The starting design is a nanobody that sits against a mostly loop-built surface of a peroxiredoxin from Aquitalea. All structures and binding changes here come from a computational model judging predicted interfaces, not from measurement.

Target: MFIRPPAKLLALAALLLLTALPARSASLEVGQPVPPFVLHALDGQTISSAQLQGQVVVLNLWATWCSYCREEMPALQNYYLRHQQQGLQVFAVSMDEASEDQNVRAIMQQFAYTGAVGRDSKLAGFGRIWRLPMTFVIDRQGILRRDGSVGSPTVDEKVLEAEVTPWLQAK

Starting nanobody: QVQLQESGGGLVEAGGSLRLSCLGSGLFSSLQFVGWFRQAPGKEREFVASINGDGGYTNYADSVKGRFTISRDNAKNTVYLQMSSLKPEDTAVYYCAGDTRGGGDVWGQGTQVTVSS

Here is the predicted structure of the unmutated complex.
């Protein structure tokens, strides 16, 4: 005589599976999934990290007053133009106050990649924003491949080819 | 070469105030950013606040926003952290750090802040 599990135990198991996906920690780590984020683009569009699955994402945190940020943005433009058809998304996320929004828009008109507004975006998982610029690289599966909060703060075309292009070629 | 030295830590009751100082020597003006970080026992070091070279841009962790103010006096080679409405969870060793263009981070030795309930 074998004992069948009661239907209530199966229902509890299903409920536990629904709660088995806790919110991720706020910390970033290369090789781990990034926490969910939301970008508020300059054109008013809201873009979630879930919508970016399957694409390689470059997040570049900058500000109008940051001369080093301004110096690297043309290199990011040149890289974007070479690779944009390969599933690359590039977001320049302004850390400026609202009083600078007109300047942010004017600067972003020089570039083909997408401008976003940091203060209106949900980037809590990227929360060691103590210096600029910061460039983060996120692969097609949402895994962090470059942590822009550590190491050298700037990128150039050589760095972008070395650190982003391999992930464009991966599946 | 820049060296940083924190001071102004101590014991304070909850709701109280302290001002931390970060004194720089050497090429202090070469620091693009100066930041305050803190580390509580058994926890990772966390960001508190930062300020850029001319003092025009500041950034704060959400946990301290509205209670702490960072400022910079380049004539005195000093960055300040004015802490008010202190809570027991603000208890930590506070570190000052500086960043130069391509030069990496420089860190101070730290100063203890203890907030009693």
């Amino acid at each position: 005589m074998f004992i069948r599990p009661p239907a209530k135990l199966l229902a509890l198991a299903a409920l536990l599976l629904l709660t088995a996906l806790p919110a991720r920690s706020a910390s970033l780590e290369v090789g781990q999934p990034v926490p969910p984020f939301v970008l508020h683009a300059l054109d008013g569009q809201t873009i979630s990290s879930a919508q970016l699955q399957g694409q390689v994402v470059v997040l570049n945190l900058w500000a109008t007053w940051c001369s080093y940020c301004r110096e690297e943005m043309p290199a990011l433009q040149n890289y974007y133009l070479r690779h944009q058809q390969q599933g690359l998304q590039v977001f320049a996320v302004s850390m400026d106050e609202a009083s600078e929004d007109q300047n942010v828009r004017a600067i972003m008109q020089q570039f083909a990649y997408t401008g976003a507004v940091g203060r209106d975006s949900k980037l809590a998982g990227f929360g060691r924003i103590w210096r600029l610029p910061m460039t983060f690289v996120i692969d097609r599966q949402g895994i962090l491949r470059r942590d822009g909060s550590v190491g050298s703060p700037t990128v150039d075309e050589k760095v972008l080819e070395a650190e982003v292009t391999p992930w464009l070629q991966a599946k | 070469q820049v060296q940083l030295q924190e001071s102004g830590g101590g014991l304070v009751e909850a709701g109280g105030s302290l001002r931390l100082s970060c004194l720089g020597s050497g090429l202090f003006s070469s620091l693009q950013f100066v930041g305050w970080f803190r580390q509580a026992p058994g926890k990772e070091r966390e960001f508190v606040a930062s300020i850029n070279g001319d003092g025009g841009y500041t950034n704060y962790a959400d946990s301290v926003k509205g209670r702490f103010t960072i400022s910079r006096d380049n004539a005195k080679n000093t960055v300040y952290l004015q802490m008010s409405s202190l809570k027991p969870e603000d208890t930590a060793v506070y570190y000052c750090a500086g960043d130069t263009r391509g030069g990496g981070d420089v860190w101070g030795q730290g100063t203890q802040v203890t907030v009693s309930s």

Numbering runs sequentially along each chain, with no antibody scheme. The binder's F33, F37, F47, S50, D99 and D105 gather around target W130, and both aspartates form salt bridges with target R131. Binder F33, N52 and Y57 rest on target W65. Binder Q32 and R101 meet target Y68, and R101 also pairs with target E71. Each new design is built on the best so far, the baseline, and compared with it.

Does binding rise after S to F at position 50 and R to F at position 101? No, it is predicted to fall. Binder S50 hydrogen-bonds to the backbone of target W130, while R101 complements the charge of target E71. Phenylalanine's side chain can do neither, a plausible cost, although this design has no reliable pose.

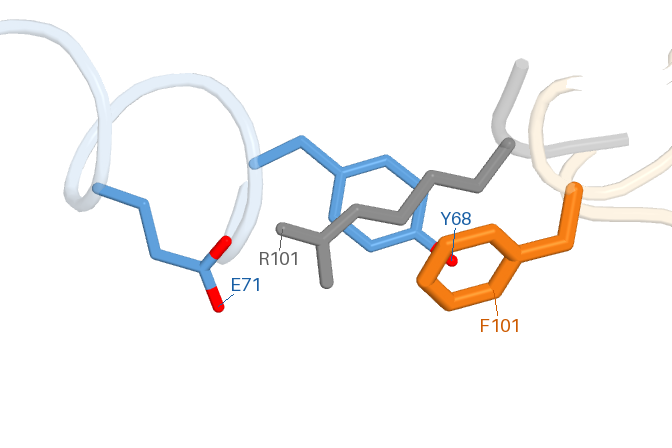
R to F at position 101, overlaid on the earlier pose near target Y68 and E71, with the old side chain gray, the new orange and target residues blue. Throughout, dashed lines are the polar contacts of just the one model drawn; the text counts only contacts that most of the models share.

What happens to binding with S to R at position 30 and F to A at position 33? It likely goes down. In CDR1, S30 has no steady contact, but F33 lies against target W65, W130, R131 and L132. The new pose is uncertain; removing the ring may leave that patch uncovered.

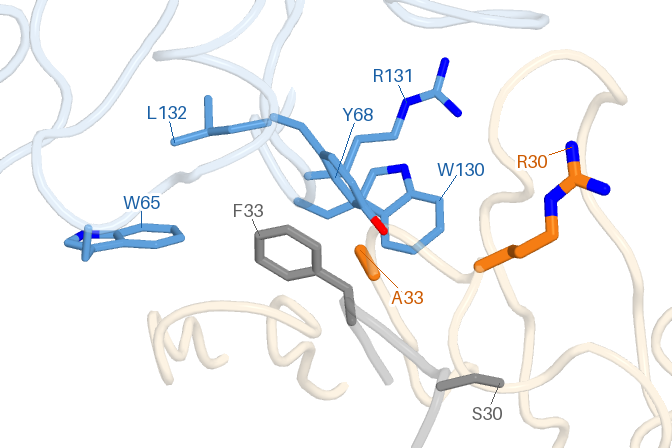
F to A at position 33 and S to R at position 30, with target W65, Y68, W130, R131 and L132.

With F to D at position 33 and G to F at position 35, does the binder become less sticky? Yes, it is modelled as less sticky, and it cannot be placed with confidence. Aspartate puts a charge where a ring lay against tryptophans, and phenylalanine may crowd target W130, which binder G35 only grazes.

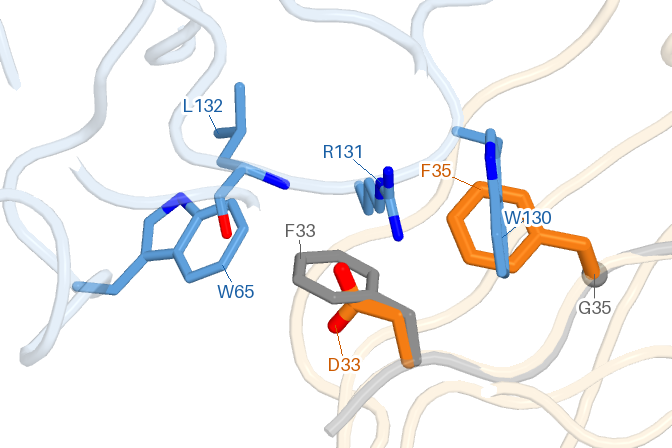
F to D at position 33 and G to F at position 35, overlaid on the earlier pose beside target W65, W130, R131 and L132.

Do D to S at position 99 and G to Y at position 102 affect binding? They seem to: predicted binding improves, and this becomes the baseline. In CDR3, S99 still rests on target W130 but gives up the salt bridge to R131. Binder Y102 brushes target S152 and T154, where glycine brushed P153, and binder N52 eases off target W65. These contacts do not explain the gain.

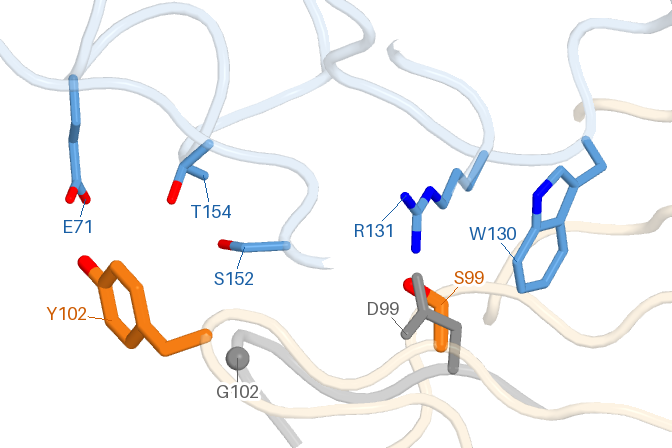
D to S at position 99 and G to Y at position 102, with target E71, W130, R131, S152 and T154.

Is there any benefit from F to W at position 33 and T to F at position 100? The prediction shows neither benefit nor harm, so the baseline stands. Binder W33 keeps contact with target W65, W130 and R131 and hydrogen-bonds to the L132 backbone, suggesting that another aromatic fits. Position 100 still only skims target P153, while binder D105 stops leaning on target W130.

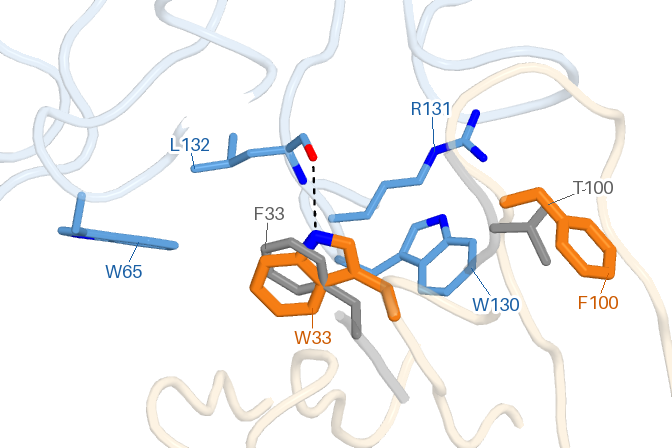
F to W at position 33 and T to F at position 100, with target W65, W130, R131 and L132.

Does binding rise after N to H at position 52 and G to A at position 103? No, computed binding stays about flat, and neither is kept. In CDR2, H52 settles against target W65, which asparagine only grazes. Binder A103 adds faint contact with target G151, S152 and P153. Extra contact alone need not mean improvement.

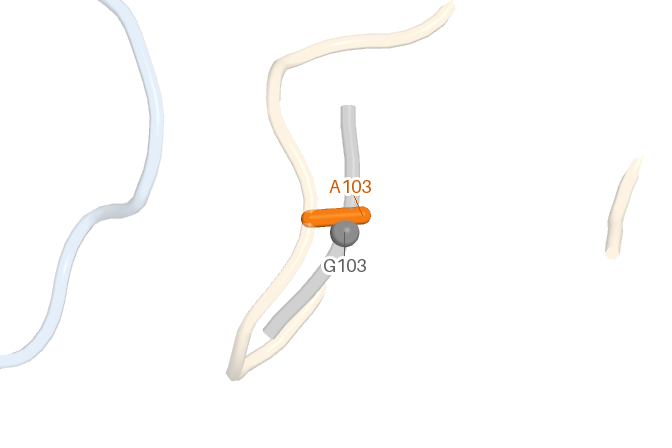
G to A at position 103, with no target residue close enough to draw.

What happens with T to Q at position 100 and G to A at position 103? Binding likely stays put, and the baseline is unchanged. Binder Q100 skims target P153 as threonine does, and A103 again brushes that loop. Binder R101 gains a backbone hydrogen bond with target S152 and binder Y102 settles on target T154, to no evident advantage.

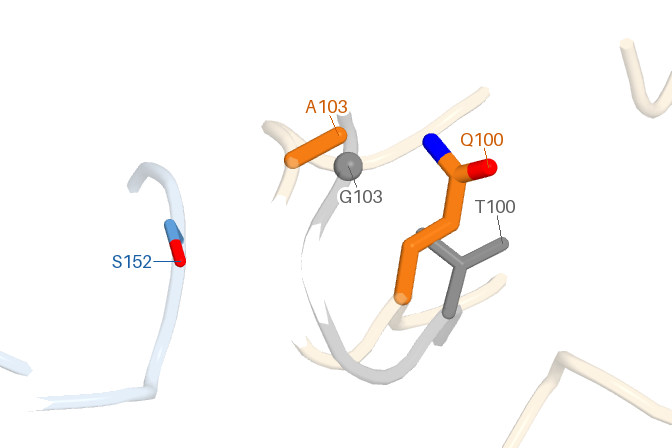
G to A at position 103 and T to Q at position 100, with target S152.

With N to H at position 52 and G to S at position 104, does the binder become less sticky? No, it is predicted to be stickier, and both replacements join the baseline. Histidine's ring again meets target W65, while serine lightly touches target G151, where glycine had no steady partner. Since H52 brings no gain alongside A103, the accompanying replacement seems to matter, but neither is tested alone.

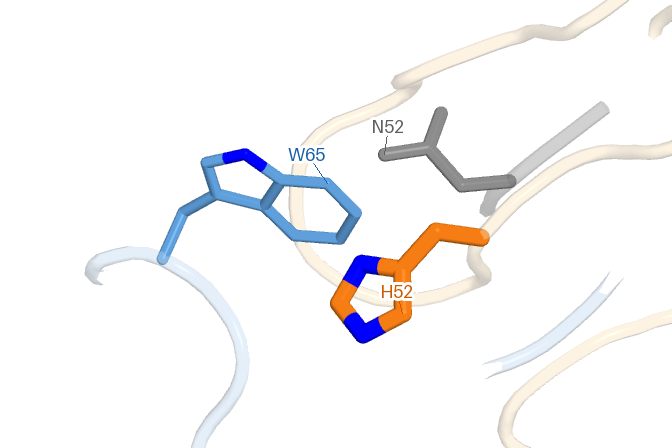
N to H at position 52, with target W65.

Is binding affected by H to I at position 52, A to V at position 97, S to V at position 99 and Y to L at position 102? It seems so: modelled binding weakens sharply, leaving no trustworthy pose. In the baseline, binder S99 now hydrogen-bonds to target R131, which valine's side chain cannot do. Losing the ring beside target W65, adding bulk near W130 or altering the light contact around P153 could also contribute.

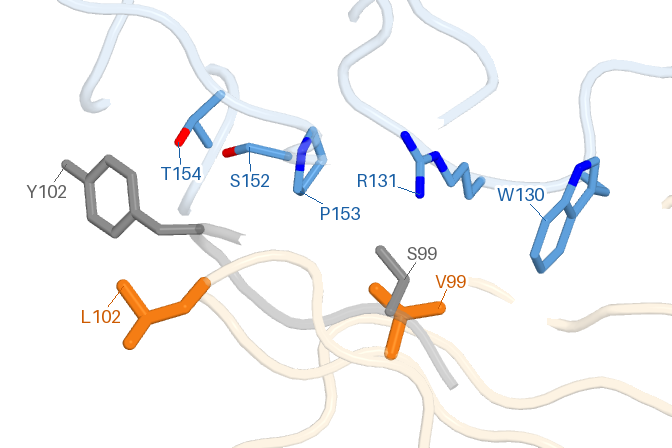
S to V at position 99 and Y to L at position 102, with target W130, R131, S152, P153 and T154.

Any benefit from V to I at position 34 and Y to R at position 57? None; the pair is a predicted liability. Position 34 still grazes target W130 and position 57 still lies on target W65, so the contacts give no clear reason. Perhaps a rigid ring suits that tryptophan better than a flexible, charged chain.

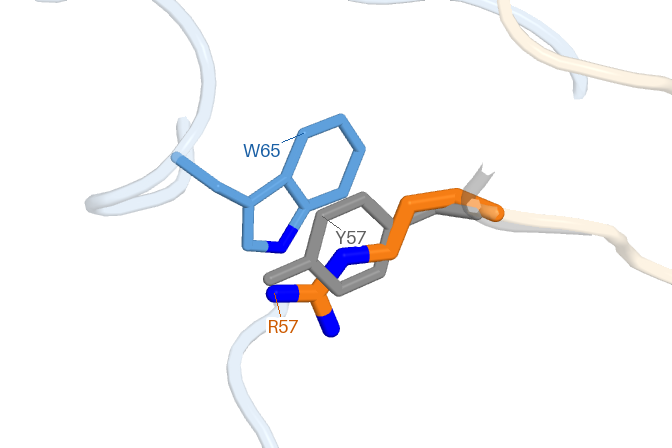
Y to R at position 57, with target W65.

Does binding rise after Y to R at position 102 and S to W at position 104? No, it is expected to fall steeply. Both original residues lightly touch the target loop from G151 to T154. With no dependable new pose, one can only infer that tryptophan is too bulky or that arginine is unwelcome near the positive target R131.

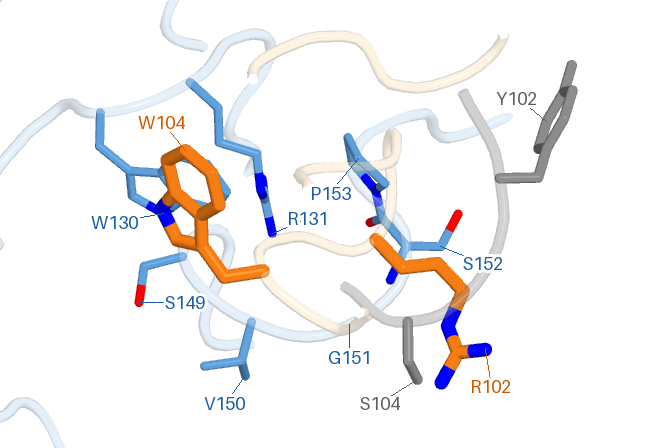
Y to R at position 102 and S to W at position 104, overlaid on the earlier pose near target W130, R131 and S149 through P153.

What happens with F to T at position 33 and G to I at position 98? Binding likely drops a long way. Binder T33 reaches target W130 and R131 but loses W65 and L132, while I98, like glycine, hardly meets W130. Binder L31 displaces Q32 as a partner of target Y68, and binder N59 loses its hydrogen bond to target I129. A new backbone bond between binder R101 and target S152 apparently cannot compensate.

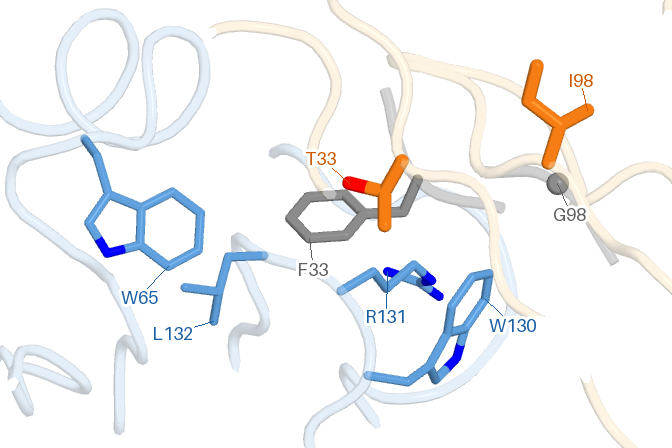
F to T at position 33 and G to I at position 98, with target W65, W130, R131 and L132.

With F to L at position 33 and R to N at position 101, does the binder become less sticky? Yes, far less in the prediction, and its placement is unresolved. Leucine lacks a flat ring for the target's tryptophans. Short, neutral asparagine cannot keep the salt bridge to target E71 and may not span target Y68 and T154 as arginine does.

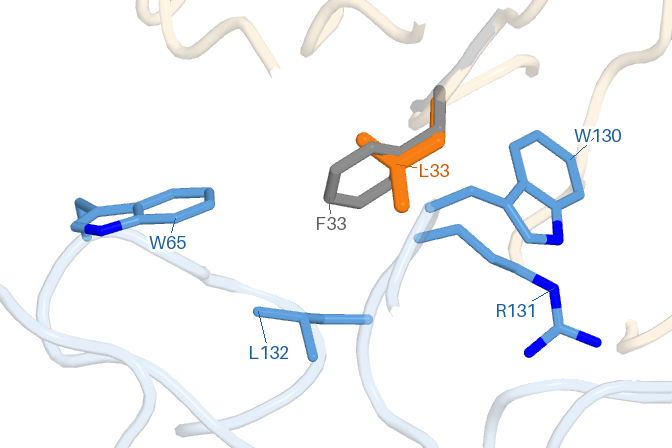
F to L at position 33, overlaid on the earlier pose beside target W65, W130, R131 and L132.

Do G to S at position 55 and T to Q at position 100 affect binding? They appear to: computed binding improves, and both enter the baseline. Binder S55 rests against target W65, where glycine made no lasting contact, while position 100 still skims target P153. Serine's contact is a plausible reason, though its effect is not isolated.

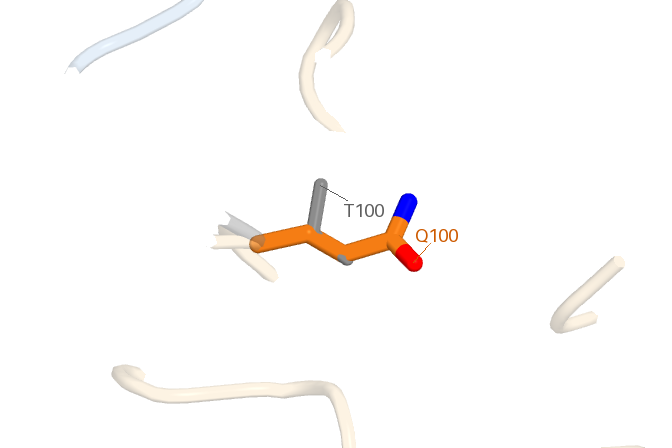
T to Q at position 100, with the old binder overlaid on the new pose and no target residue close enough to draw.

Any benefit from Q to N at position 32, F to A at position 33, G to L at position 53 and G to A at position 103? Yes, a predicted benefit, and all four are kept. Binder A33 only grazes target W130 and R131, but binder N32, still on target Y68, now hydrogen-bonds to the target L132 backbone. Binder H52 does likewise and reaches target R131, and binder D54 bonds to target S67. These neighbors may cover for the missing ring, as they apparently do not in earlier designs.

Binder L53, like glycine, makes no steady contact, and A103 trades a backbone bond with target S152 for light contact. Binder R101 loosens against target T154, as does binder D105 against target W130. No single replacement can take the credit.

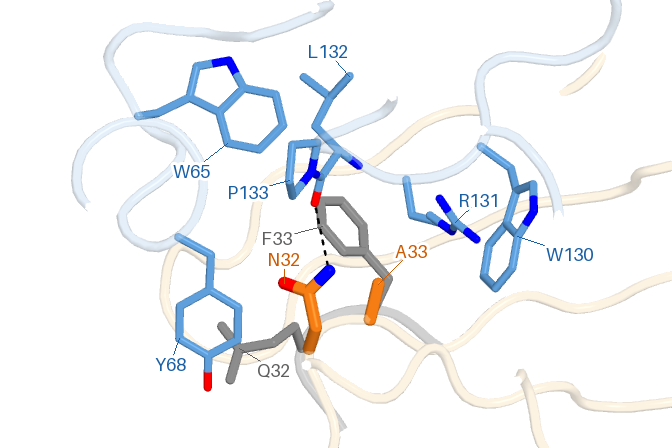
F to A at position 33 and Q to N at position 32, with target W65, Y68, W130, R131, L132 and P133.

This design is the best overall, predicted to bind far better than the start, with a confidently modelled interface.

Final nanobody: QVQLQESGGGLVEAGGSLRLSCLGSGLFSSLNAVGWFRQAPGKEREFVASIHLDSGYTNYADSVKGRFTISRDNAKNTVYLQMSSLKPEDTAVYYCAGSQRYASDVWGQGTQVTVSS

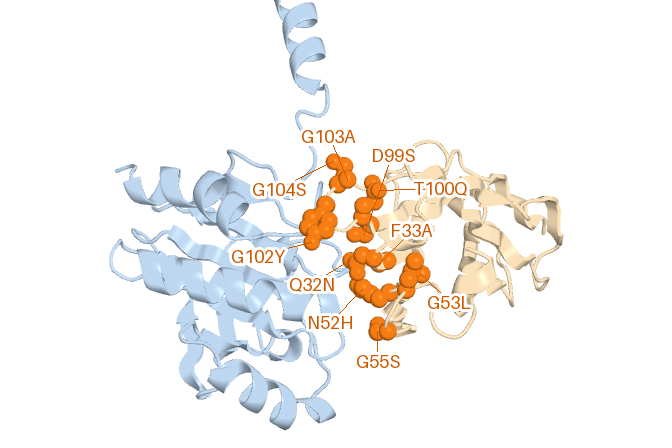
The final complex, with the target pale blue, the binder pale orange and side chains that differ from the start as orange spheres.

The predictions favor a binder that covers both of the site's tryptophans. Target W130 takes the aromatic framework residues F37 and F47 plus the small, polar S50 and S99, while target W65 takes the rings of binder H52 and Y57. Target R131 is met by binder S99's hydrogen bond and D105's negative charge. A long, positive R101 on the binder serves both target Y68 and E71, and binder Y102 and S104 rest on target T154 and G151.

Position 33 appears to need an aromatic ring unless polar neighbors, such as binder N32 and H52, engage the target L132 backbone instead. Replacements always come in groups here, so the cautions are inferences: the predictions disfavor removing that ring without compensation, losing R101 or Y57, swapping the serines at 50 and 99 for hydrophobic residues, and putting bulky side chains at 35, 98 or 104.